The surface we are looking at is a largely helical patch on the acyl carrier protein of Sulfuricurvum sp., where hydrophobic side chains lie among charged and polar ones. A nanobody of 122 residues covers it.

Here is the target: MTKQDLITEIEDILQVDEGSLNEETALASLEDWDSLAFISIIALFDKKLSKKVSLDELKQCQSVGDIIALSGI

And here is our starting binder: QVQLQESGGGLVQAGDSLRLSCTTSGSPSSGYITGWFRQAPGEEREFGASILDPFLILYADSVKGRFTISRDNAKNTVYLQMNSLKAEDTAVYYCAAFRLNLSGGRPAPIYWGQGTQVTVSS

Modelled complex:
């Protein structure tokens, strides 16, 4: 999975248009940055990246770039 | 089309146990996460627990160790066993199901039950 592939998956989880997110995008500006998004991202990391991430780690993220940093790609 | 129905709510004393059930109709394909959320009056709906399969189960910190989520596929039912209930567990409990990350466009809609009231008196 590439960095761009991960951004695309995040766009789908957050129900935003393809290509609308970049690493500088503030998560607080996104309507659907909520508990359902956190659960979906945790499942994505586990199933696609074999990586465990916690709810607390996601809650501390401020930008899309922070999420990508958690993925290690 | 997936429809969810919660049951098992009620009024209990602090320290008691309850088991909530969420029965699905229209059997979703694999790849759906089923979870329990709760909402106290005047508060945001908050995550409690979710299950995709026996190896991907998540709990909110506030319920970890007290609540257990499980699934019985033969009955199309997800259970939430709630032990050691506290007054702060008082809320409407909603079952929800949503698709895990398989996209050919926008994600599948989130399906919600109607909610079941759990009231824990101290």
């Amino acid at each position: 999975m590439t960095k761009q592939d991960l951004i695309t998956e995040i766009e789908d989880i957050l129900q935003v248009d393809e290509g609308s997110l970049n690493e500088e995008t503030a998560l607080a500006s996104l309507e659907d940055w909520d508990s359902l998004a956190f659960i979906s991202i945790i499942a994505l990391f586990d199933k696609k990246l074999s990586k465990k991430v916690s709810l607390d780690e996601l809650k501390q993220c401020q930008s899309v770039g922070d999420i990508i940093a958690l993925s290690g790609i | 089309q997936v429809q969810l129905q919660e049951s098992g709510g009620g009024l209990v004393q602090a320290g008691d146990s309850l088991r909530l059930s969420c029965t699905t109709s229209g059997s979703p394909s694999s790849g759906y996460i089923t979870g329990w959320f709760r909402q106290a009056p005047g508060e945001e709906r908050e995550f409690g627990a979710s299950i995709l399969d026996p190896f991907l189960i998540l709990y909110a910190d506030s319920v970890k160790g007290r609540f257990t989520i499980s699934r019985d596929n033969a009955k199309n039912t997800v259970y939430l066993q709630m032990n050691s209930l506290k007054a702060e567990d008082t809320a409407v409990y909603y079952c929800a199901a949503f698709r895990l990350n398989l996209s050919g466009g926008r994600p599948a809609p989130i399906y919600w039950g109607q909610g079941t009231q759990v009231t824990v008196s101290s």

Every structure and outcome is computed rather than measured, with each effect judged by comparing predicted interfaces. Numbering runs sequentially along each chain.

Initially, the binder's I33 in CDR1, framework residues F37, F47 and W112, and CDR3 residues F98 and I110 gather around target L36 and I39. CDR2 reaches target I42, A43, D46 and K47. Each design adds substitutions to the best binder so far, which we call the parent.

## Design 1

F98L+S103R+I110V, all in CDR3, probably impairs binding, according to the prediction. In the parent, F98 rests against target L36 and I39, I110 meets L36, and S103 has no regular partner. Smaller side chains may leave that patch poorly covered, but the variant cannot be placed reliably, so its contacts are unknown. We keep the parent.

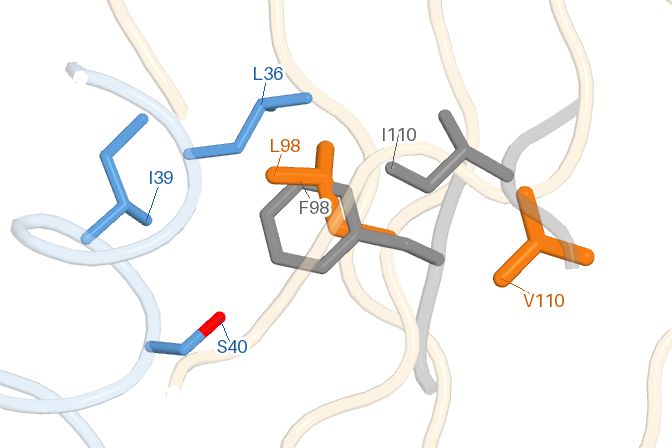
F98L+I110V is overlaid on the parent's pose, with old side chains gray, new ones orange, and target L36, I39 and S40 blue. Dashes in these pictures mark polar contacts in a single prediction; some don't hold up in repeat predictions, and the text doesn't count them.

## Design 2

In terms of predicted binding, Y59H+F98L+R106W is a step backward. The parent's Y59, in CDR2, only grazes target L55, and R106, in CDR3, holds nothing steadily. Again no dependable arrangement emerges. Both rejected designs contain F98L, but neither isolates it.

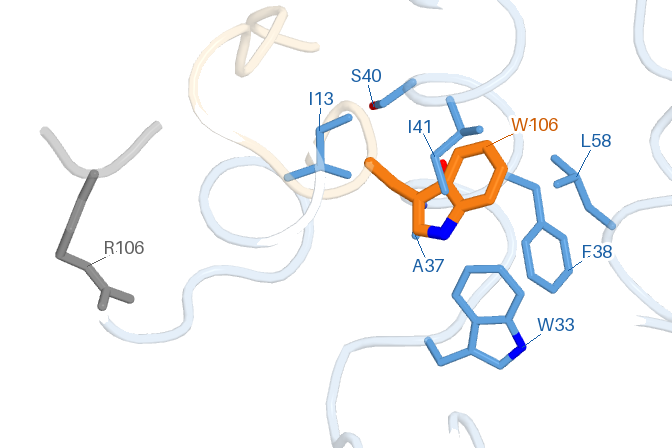
R106W is overlaid on the parent's pose, near target W33, A37 and F38.

## Design 3

If we introduce L102I+P109R, the computed verdict is weaker binding. Neither CDR3 position steadily touches the target in the parent, and the variant's placement is uncertain, so contacts offer no explanation. The parent stays.

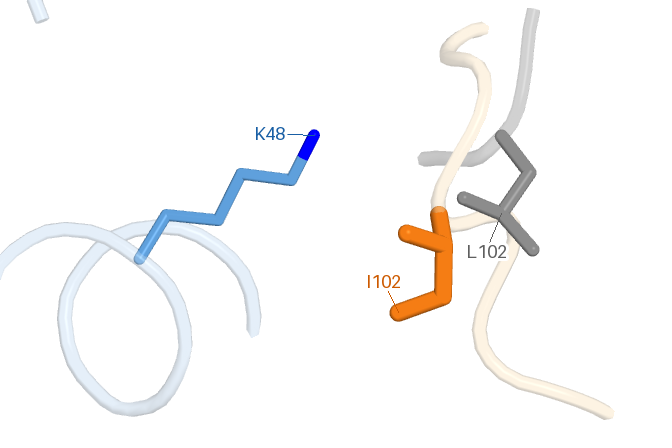
L102I appears with target K48.

## Design 4

Modelled binding under S50G+P107E+I110L is impaired. Beforehand, S50 in CDR2 brushes target I39, while CDR3's P107 and I110 lie against target Q15 and L36. Adding glycine and removing proline could loosen the loops, though without a trustworthy pose that is conjecture. We discard the variant.

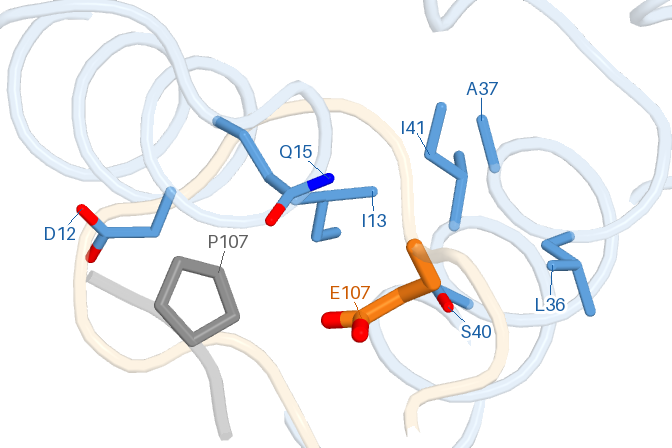
P107E is superimposed on the parent's pose, beside target D12, I13 and Q15.

## Design 5

With L52Y+L100F+R106W, the predicted complex is likely looser. The parent's L52, in CDR2, skims target K47, and L100, in CDR3, sits on target A43. Three new aromatic side chains may be hard to accommodate, but the model finds no convincing fit to inspect. Nothing carries forward.

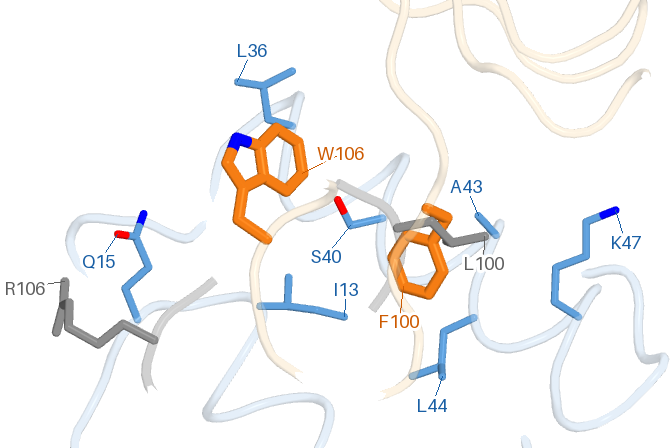
L100F+R106W is shown with target residues including S40, A43 and L44.

## Design 6

Should we adopt I33E+L100Y+R106K, the target is expected to be held more weakly. Binder I33 and L100 had covered target I39 and A43, and their replacements cannot be located with confidence. Putting a charge against hydrophobic I39 is plausibly costly. Our parent is still the starting sequence.

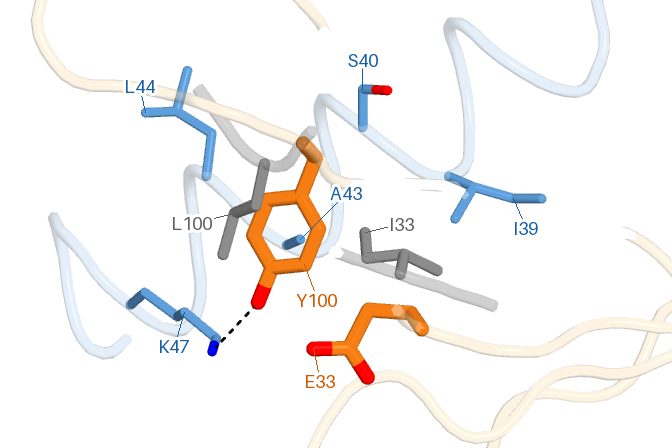
I33E+L100Y is shown with target I39, A43 and K47.

## Design 7

For N101R+S103R+P109R, the prediction is a probable improvement. Binder N101 hardly reached target E9. Now R101 forms a salt bridge with target D34, hydrogen bonds to the backbones of I13 and D32, and lies along I13, Q15 and L36, while its own backbone bonds to target S40. Position 103, previously free, meets target E9 and D12. Position 109 has no steady partner on either side of this comparison.

Arginines in CDR3 plausibly suit this acidic region. But the binder also shifts, bringing its L52 and L100 onto target I39 as its I33 lets go, so no single substitution gets the credit. This becomes the parent.

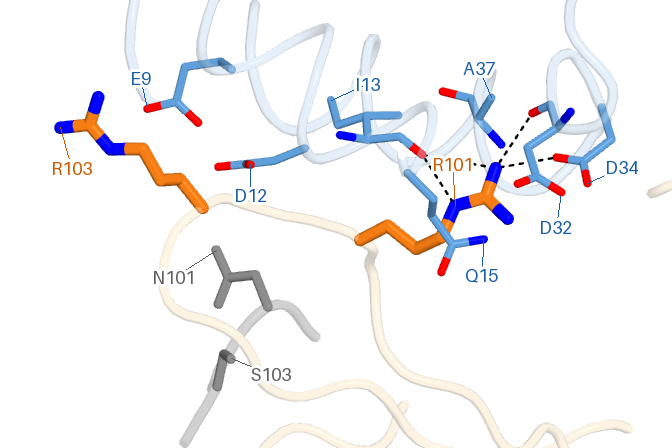
N101R+S103R faces target E9, D12, D32 and D34, with the old binder overlaid on the new pose.

## Design 8

In predicted binding, D53S+L102I+I110V is an advance on the parent. D53, in CDR2, has already lost its initial salt bridge to target K47, and serine is equally unengaged. Position 102 gives up target I13 and S40, and position 110 loses steady contact with L36. These losses do not explain the gain, but all three substitutions carry forward.

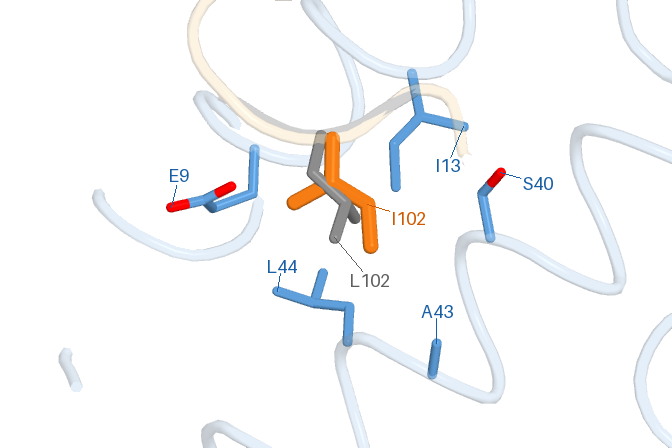
L102I is shown with target E9, I13 and S40.

## Design 9

Introduce T34M+F98I+P107E, and the computed verdict is better binding. Where F98 was touching only target L36, I98 reaches I39 too. The pose shifts, returning binder I33 to target I39 and binder F37 to both. Positions 34, in CDR1, and 107 make no lasting contact before or after. Fuller hydrophobic coverage is a plausible reason, and we keep the whole set.

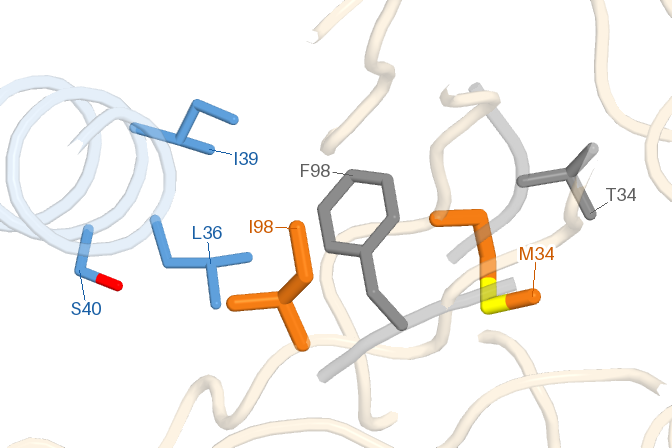
T34M+F98I appears with target L36, I39 and S40.

## Design 10

Under G104S+A108P, predicted binding is preserved. Neither CDR3 position engages the target steadily in either version, which fits the result. We stay with the parent.

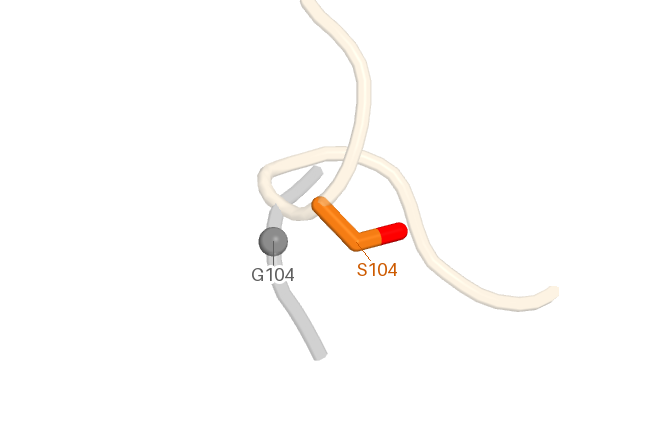
G104S is shown with no target residue near enough to draw.

## Design 11

The modelled complex bearing P28L+G104S+G105S is likely no tighter or looser. S104 now brushes target D12, while positions 28, in CDR1, and 105, in CDR3, remain free. Binder F37 loses target I39 and binder L52 loses K47, apparently at little cost. The parent stands.

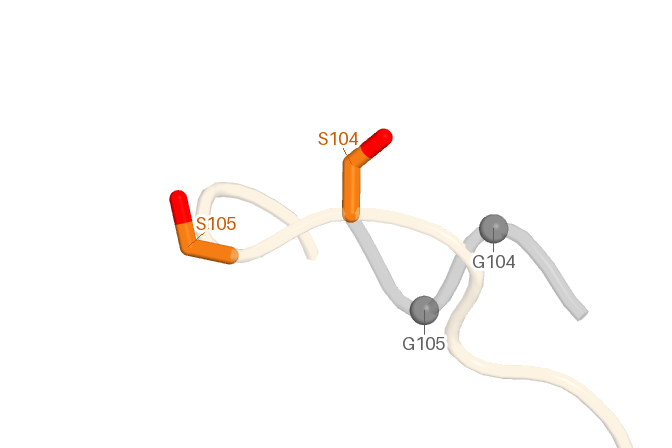
G104S+G105S is shown with the old binder overlaid on the new pose and no target residue in range.

## Design 12

Should we take L52K+I98M+R109Y, the predicted hold on the target is far weaker. Look at what R109 does in the current parent: it forms salt bridges with target D32 and D34, hydrogen bonds to the D32 backbone, and leans on Q15 and L36. Tyrosine cannot supply that charge. Lysine at 52 might also repel target K47, and I98M alters a residue covering target L36 and I39. The variant has no reliable pose to distinguish these explanations, and we drop it.

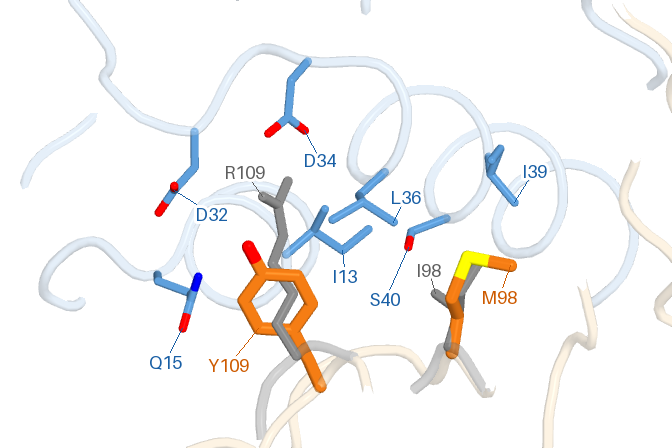
I98M+R109Y is overlaid on the parent's pose, near target D32, D34, L36 and I39.

## Design 13

For I98L+I102L+R109E, the prediction is a probable impairment, and a large one. The parent's I98 covers the hydrophobic patch, while I102 merely grazes target E9 and D12. The new contacts are unresolved, but glutamate at 109 would put negative charge beside target D32 and D34. Both severe setbacks remove R109, which implicates it without isolating it. We retain the parent.

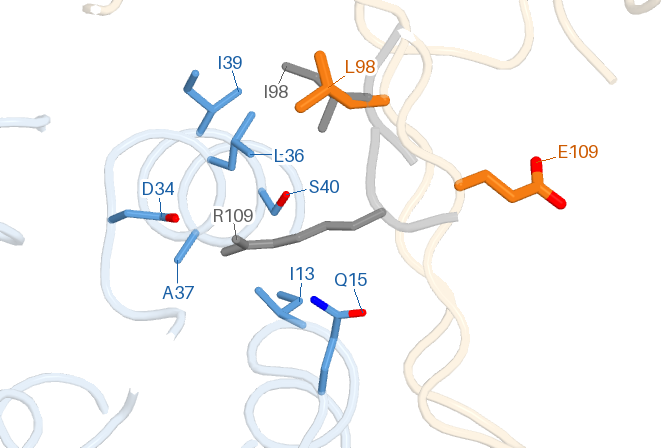
I98L+R109E is superimposed on the parent's pose, beside target D34, L36 and I39.

## Design 14

As far as computed binding goes, L52Y+L56F+G105H is a step back. In CDR2, position 52 trades packing against target K47 for a hydrogen bond, and position 56 adds target I42 to A43 and D46. Position 105 stays free, while binder F55 loses a backbone hydrogen bond to target K52. Perhaps the larger rings strain the loop, but the added contacts bring no net benefit, and the parent remains.

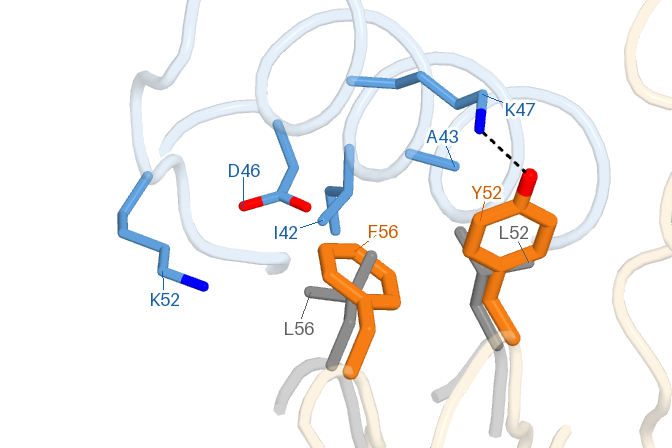
L52Y+L56F is shown with target I42, A43, D46, K47 and K52.

## Design 15

If F55D+I57T goes in, the predicted verdict is stronger binding. Position 55 gives up its backbone bond to target K52, and neither new CDR2 residue has a steady partner. Elsewhere, binder L52 moves from target K47 onto I39 and I42, binder F37 gains target S35, and binder L56 releases A43. The benefit may therefore be indirect, through resettled packing. This is our new parent.

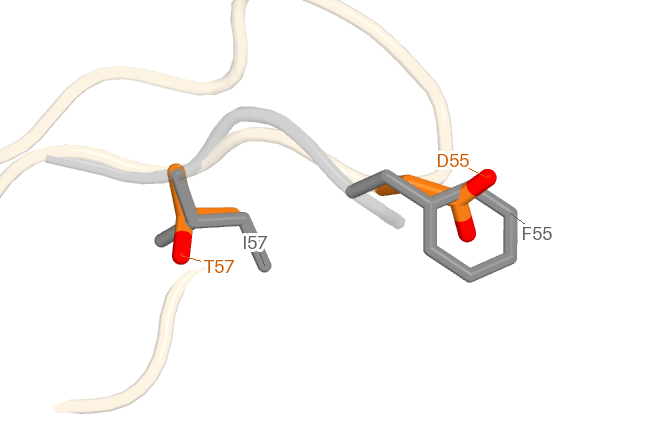
F55D+I57T appears with no target residue close enough to include.

## Design 16

Binding under I98L+R101G+G104P is predicted to be maintained. Leucine covers target L36 and I39 as isoleucine did, and position 104 stays unengaged. R101, once so well connected, now only brushes target D12, as does glycine, which may explain why it can go. The parent is unchanged.

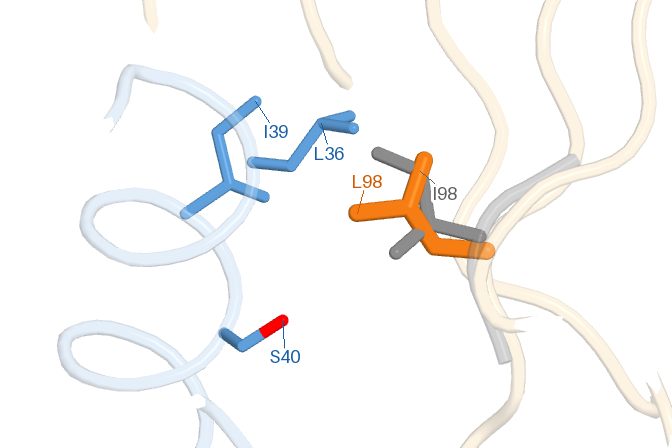
I98L is shown with target L36, I39 and S40.

## What this target wants

The best binder is design 15, with a confidently modelled interface and predicted binding far better than at the start.

Its sequence is: QVQLQESGGGLVQAGDSLRLSCTTSGSPSSGYIMGWFRQAPGEEREFGASILSPDLTLYADSVKGRFTISRDNAKNTVYLQMNSLKAEDTAVYYCAAIRLRIRGGREARVYWGQGTQVTVSS

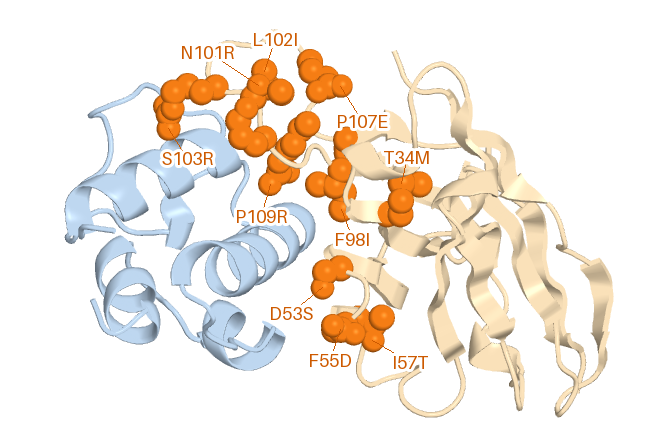
The final complex shows the target in pale blue and the binder in pale orange, with side chains changed from the start as orange spheres.

The predictions favor hydrophobic cover over target L36, I39 and I42, supplied by binder I33, F37, F47, L52, L58, I98 and V110, with small S50 alongside. At position 98, either isoleucine or leucine appears to serve in the final setting. Beside that patch, they favor a long, positive side chain reaching target D32 and D34, here binder R109. Binder position 104 tolerates change.

They disfavor designs that replace R109, put a charge at binder position 33 or 52, or bring aromatic bulk to 52, 56, 100 or 106. Each of those substitutions arrived with others, so take these cautions as inferences.